# Side chains at the interface between a minibinder and a LytTR-type protein

The target is an HTH LytTR-type domain-containing protein from Bacteroidota.

Target sequence: MQSFFFIRQDGRNVKVDMHNIVYIEARKNYTRLVMTDRSAMVLITLKQWESILPESLFCRVHRGYIVNIERIISFDNKFIYLPGMNIAIGEQYKDELPSKVRIVASEAPKKEVLSDFEIC

Starting minibinder sequence: MFSKEKAKEIEELFFDFFDKYFKDFFKDGLPFTSIIYNFSEDIFDKYDISDFKSEEDKEAFKRFMKSFKKYLKEKGVIK

Every structure and every effect on binding described here is predicted by computation, not measured.

## Helix 1 and the strand beside it

Does the D19Y variant outperform the starting design? No, it is predicted to bind far worse. Asp19, in the binder's first helix, forms a salt bridge with target Arg27, and both hydrogen-bonds to and rests against target Tyr30. With tyrosine there, the binder has no reliable placement on the target. The site probably needs a small, negatively charged group.

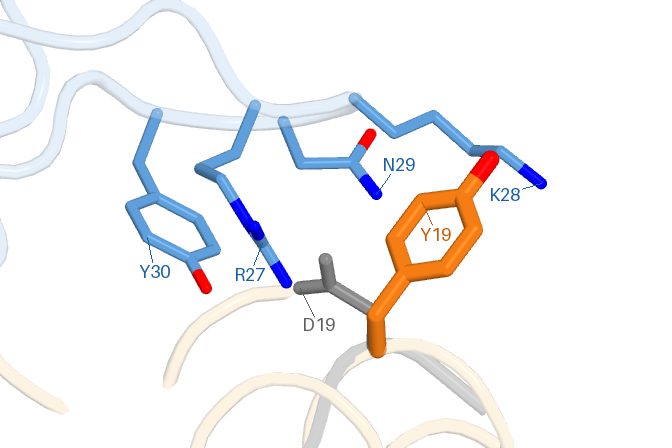
D19Y laid onto the earlier design's pose, with the old side chain gray, the new one orange and target Arg27, Lys28, Asn29 and Tyr30 blue. Dashes in these pictures mark polar contacts in a single prediction; the text counts only contacts that most of the models share.

After I35M, does the binder hold the target more or less avidly? Less avidly, by prediction. Ile35, in the binder's first strand, pairs backbone to backbone with target Met41, and methionine keeps that hydrogen bond. Elsewhere, binder Asp51 stops resting against target Gln9, while binder Asp48 gains a backbone hydrogen bond to Gln9 but approaches the like-charged target Asp10. Beta-branched isoleucine may support the strand better than flexible methionine does.

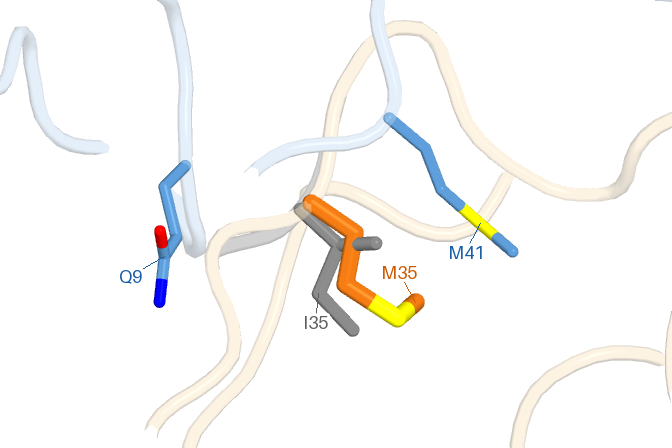
I35M shown with target Gln9 and Met41.

Would you keep the D19V variant or drop it? Drop it; predicted binding suffers badly. Valine cannot reproduce the aspartate's salt bridge to target Arg27 or its hydrogen bond to target Tyr30, and no trustworthy complex emerges. Since both a small and a large replacement fail, the missing carboxylate is a likelier cause than crowding.

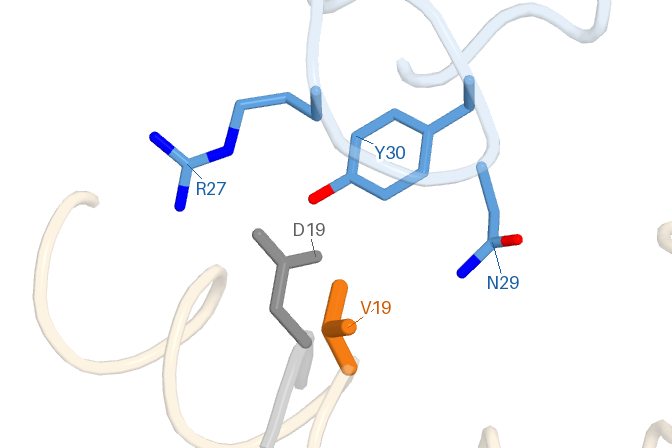
D19V laid onto the earlier design's pose, beside target Arg27, Asn29 and Tyr30.

Is F15D harmful or helpful? Harmful, the prediction suggests. Binder Phe15 nestles among target Tyr30, Arg32, Ser39 and Met41, while its backbone hydrogen-bonds to target Arg27. With aspartate, the binder's position becomes uncertain. A short, charged side chain presumably fills this space poorly and is costly to bury, even near an arginine.

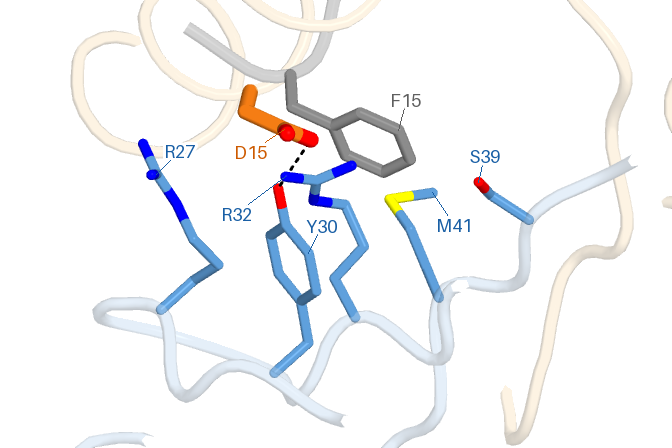
F15D among target Arg27, Tyr30, Arg32, Ser39 and Met41.

Does the N38Y variant beat the starting design at binding? No, they are predicted to perform alike, so the asparagine stays. Binder Asn38, in the loop after the strand, only grazes target Asp37 and Arg38. Tyrosine leans on that arginine, but binder Thr33 loses its backbone bond to target Leu43, and binder Tyr37 leaves target Met41. The gain and losses may cancel.

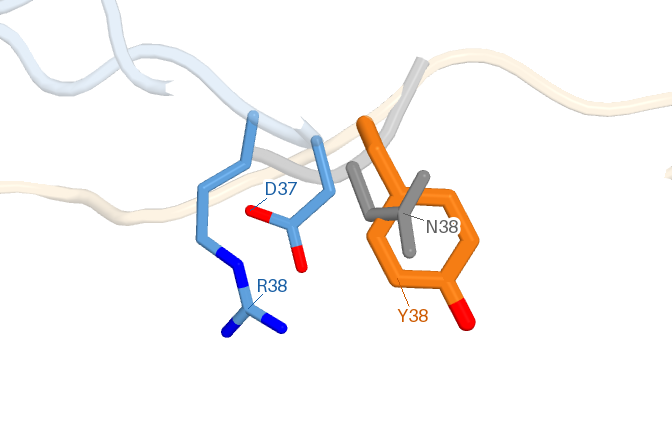
N38Y next to target Asp37 and Arg38.

With E11G, is binding tighter or looser? Much looser, as computed. Binder Glu11 lies along target Arg32, forms a salt bridge with it and hydrogen-bonds to target Ser39. Glycine has no side chain to do any of this, and the variant finds no dependable docking position. Its flexibility may also weaken the helix.

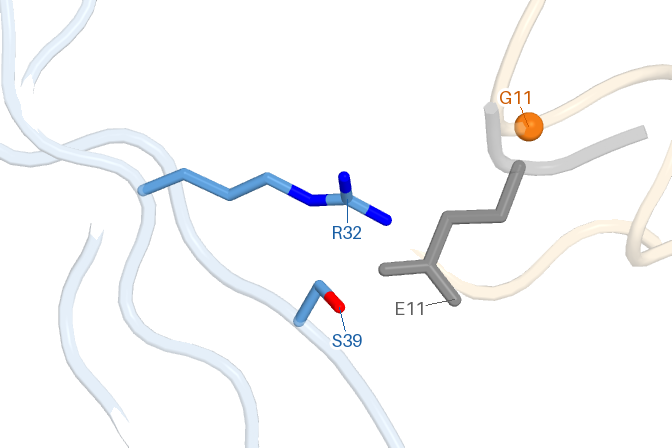
E11G facing target Arg32 and Ser39.

Is the F18I variant worth keeping? No; modelled binding suffers. Binder Phe18 presses against target Tyr30 and Met41, and isoleucine still reaches both, although binder Leu30 loses contact with target Asn29. A flat aromatic ring probably covers the tyrosine and methionine better than a smaller, branched side chain can.

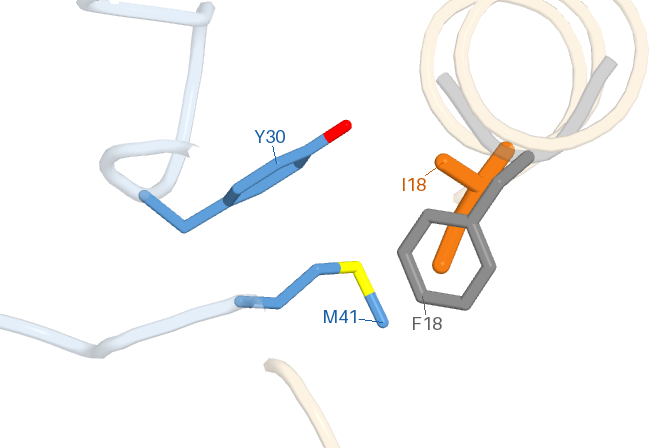
F18I against target Tyr30 and Met41.

Does F15W hurt or help? It is predicted to hurt. Tryptophan retains the backbone bond to target Arg27 and the packing with target Tyr30, Arg32 and Met41, but loses target Ser39. Binder Asp48 also comes up against the like-charged target Asp10. Taken with F15D, this suggests a site that suits phenylalanine's shape as well as its nonpolar character.

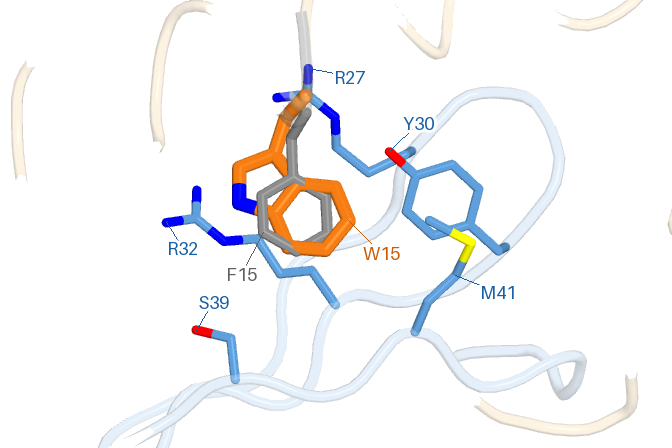
F15W surrounded by target Arg27, Tyr30, Arg32, Ser39 and Met41.

## The loop and its entry into strand 1

Does the T33L variant outperform the starting design? Yes, its predicted binding is better, and it becomes the best design so far. Both residues make the same backbone hydrogen bond with target Leu43. Elsewhere, binder Asp48 moves against the like-charged target Asp10, and binder Asp51 loses its packing with target Gln9, neither of which explains a gain. Leucine may simply suit the nonpolar surroundings of Leu43.

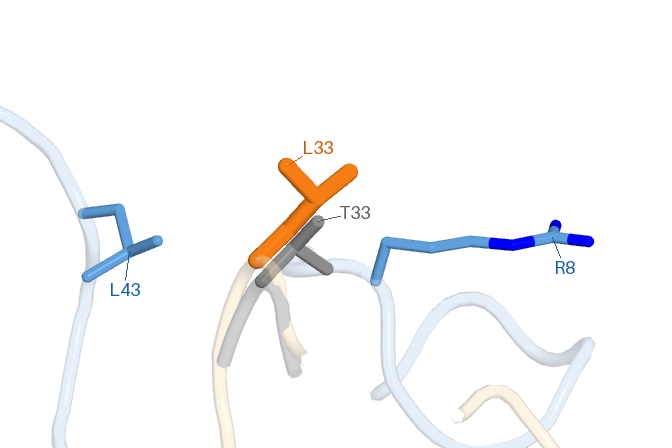
T33L near target Arg8 and Leu43.

After L30T is added to that design, is the target bound more or less avidly? Less avidly, according to the prediction. Binder Leu30 reaches from the loop to target Asn29, Tyr30 and Leu43, whereas threonine touches only Leu43. The shorter, more polar side chain seems to leave part of this patch uncovered.

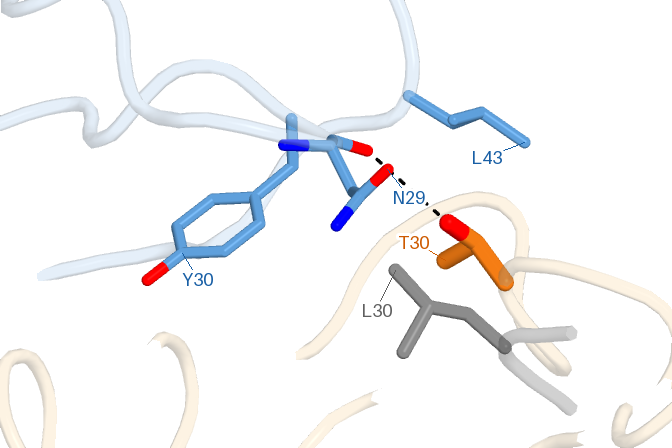
L30T with target Asn29, Tyr30 and Leu43.

Should the L33Q variant stay or go? It should go; predicted binding falls sharply, and binder Leu33 remains. Glutamine preserves the backbone bond to target Leu43, so the contacts do not account for the drop. Leucine now outranks both threonine and glutamine, which points to a preference for a nonpolar side chain here.

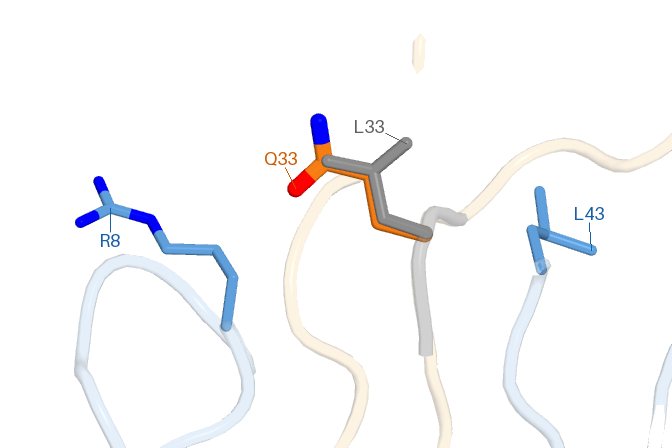
L33Q beside target Arg8 and Leu43.

Is I36G harmful or helpful? Neither, by prediction, and the isoleucine is retained. Binder Ile36 touches target Ile7, Gln9, Val14 and Arg38, and its backbone hydrogen-bonds to Gln9. Glycine merely brushes target Ser39 and Ala40. The contacts leave this tolerance unexplained, a reminder that a residue with many neighbours need not be essential.

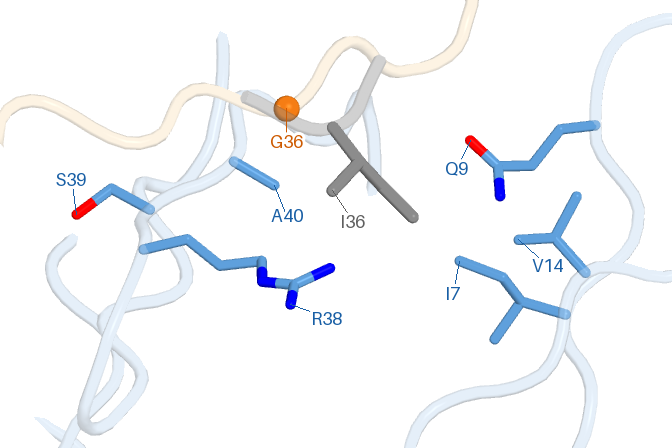
I36G amid target Ile7, Gln9, Val14, Arg38, Ser39 and Ala40.

Does the S34Y variant bind better than the best design so far? No, it is computed to underperform. Binder Ser34 sits against target Ile7 and Val42 and hydrogen-bonds to the backbone of target Arg8. Tyrosine rests on target Gln9 instead. Binder Leu33 also loses its backbone bond to target Leu43, and binder Ile36 loses its packing with Ile7 and its bond to Gln9. The ring is probably too bulky to fit without disturbing its neighbours.

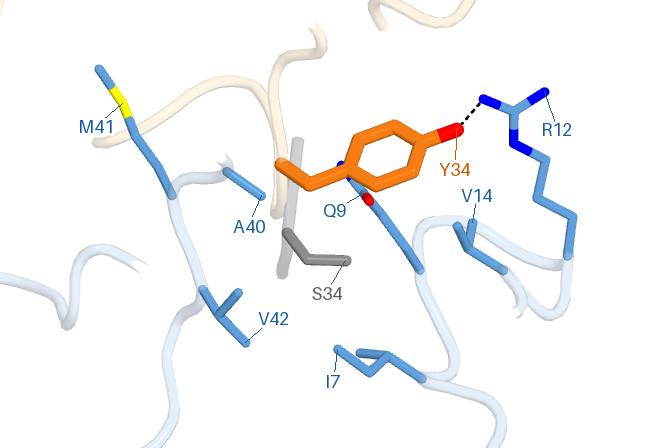
S34Y with target residues including Ile7, Gln9, Val14 and Val42.

## Acidic side chains and the strand's packing surface

After E12D, does the binder grip more or less firmly? Less firmly, as modelled. Glu12, in the binder's first helix, forms a salt bridge with target Arg32, and so does aspartate, so the contacts offer no explanation. One possibility is that aspartate, which is shorter and less suited to helices, makes the bridge at some cost in geometry.

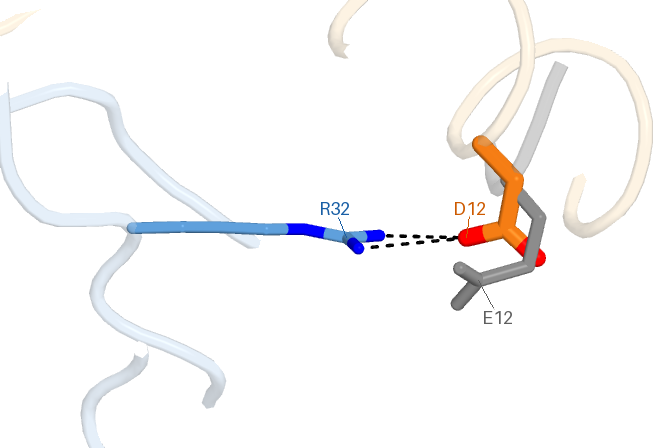
E12D opposite target Arg32.

Would you keep the Y37L variant or drop it? Keep it; predicted binding improves, and Y37L joins T33L in the best design so far. Binder Tyr37 pairs its backbone with that of target Ser39 and lies against target Met41. Leucine keeps the pairing but gives up the Met41 contact. No new contact explains the gain, though the smaller side chain might settle more easily within the binder.

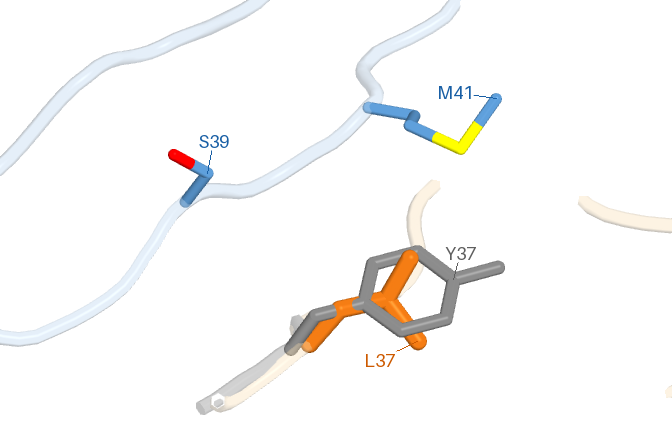
Y37L alongside target Ser39 and Met41.

Does S34I do harm or good? Good, the prediction indicates, and it is carried forward with T33L and Y37L. Isoleucine gives up serine's hydrogen bond to target Arg8, but keeps target Ile7 and Val42, reaches target Val14 and Ala40, and gains a backbone bond to target Gln9. Binder Leu33 now touches target Ile7 and Leu43 and also bonds to Gln9 through its backbone. Meanwhile, binder Ile36 loses its Ile7 contact and Gln9 bond, and binder Leu30 leaves target Asn29. Isoleucine plausibly fills a nonpolar hollow that is too roomy for serine and too tight for tyrosine.

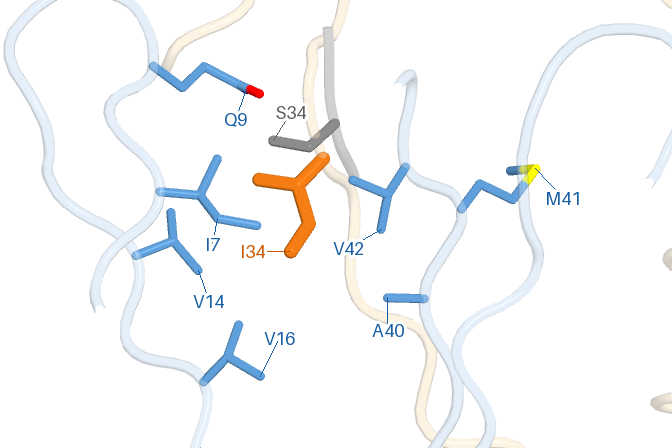
S34I with target residues including Ile7, Gln9, Val14, Ala40 and Val42.

Does the E12S variant outperform the best design so far? No, their predicted binding is alike, and binder Glu12 stays. Serine loses the salt bridge to target Arg32 and makes no lasting contact with the target. That bridge therefore looks dispensable in this design, perhaps because binder Glu11 also engages Arg32. The earlier E12D penalty may reflect something particular to aspartate.

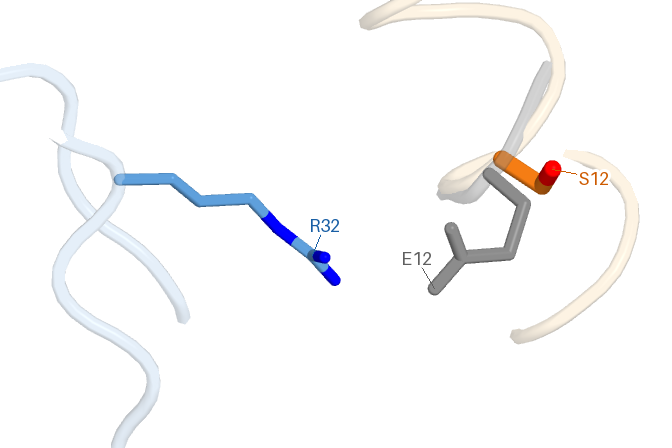
E12S near target Arg32.

After D48N, does the binder bind more or less avidly? Far less avidly, by prediction. Binder Asp48, in a loop, only skims target Arg12, and asparagine has no persistent target contact. Binder Leu30 regains target Asn29, but binder Leu33 loses its packing with target Ile7 and its bond to target Gln9, and binder Ile35 no longer rests on target Met41. The negative charge may help position the loop or attract Arg12 from a distance, though so faint a contact hardly explains so large a loss.

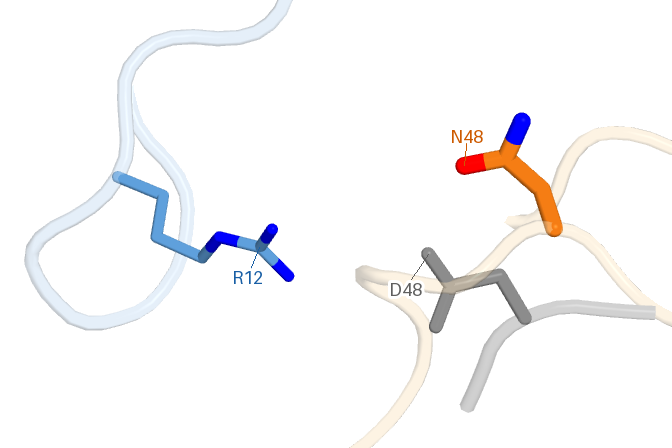
D48N shown with target Arg12.

## The whole interface

The best design overall carries the substitutions T33L, S34I and Y37L. It is predicted to bind far better than the starting design, and its interface is modelled with confidence.

Final sequence: MFSKEKAKEIEELFFDFFDKYFKDFFKDGLPFLIIILNFSEDIFDKYDISDFKSEEDKEAFKRFMKSFKKYLKEKGVIK

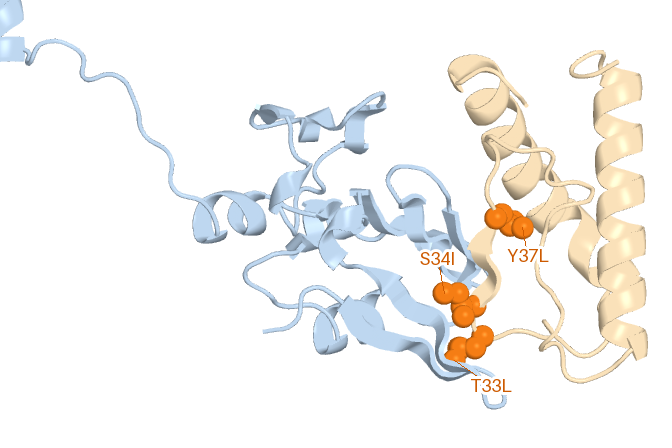
The final complex, with the target pale blue, the binder pale orange and the side chains changed by T33L, S34I and Y37L as orange spheres.

What does this target want from a binder? Along the helix, the predictions favor acidic residues flanking aromatic ones. Binder Glu11 meets target Arg32, and binder Asp19 meets target Arg27 and Tyr30. Between them, binder Phe15 and Phe18 cover target Tyr30 and Met41.

Along the loop and strand, the predictions favor backbone pairing of binder positions 33, 35 and 37 with target Leu43, Met41 and Ser39, supported by aliphatic side chains. That means leucine at binder positions 30, 33 and 37, and isoleucine at 34 and 35, with Ile34 filling the patch formed by target Ile7, Val14, Ala40 and Val42. They also favor keeping binder Asp48, despite its scant direct contact. Binder positions 36 and 38 each tolerate the substitution tried, and position 12 accepts serine but not aspartate.

The predictions weigh most heavily against removing the charge at binder position 11, 19 or 48, or placing a polar glutamine at 33. They also disfavor replacing Phe15 or Phe18, shortening Leu30, putting methionine at 35 and forcing a bulky ring into position 34.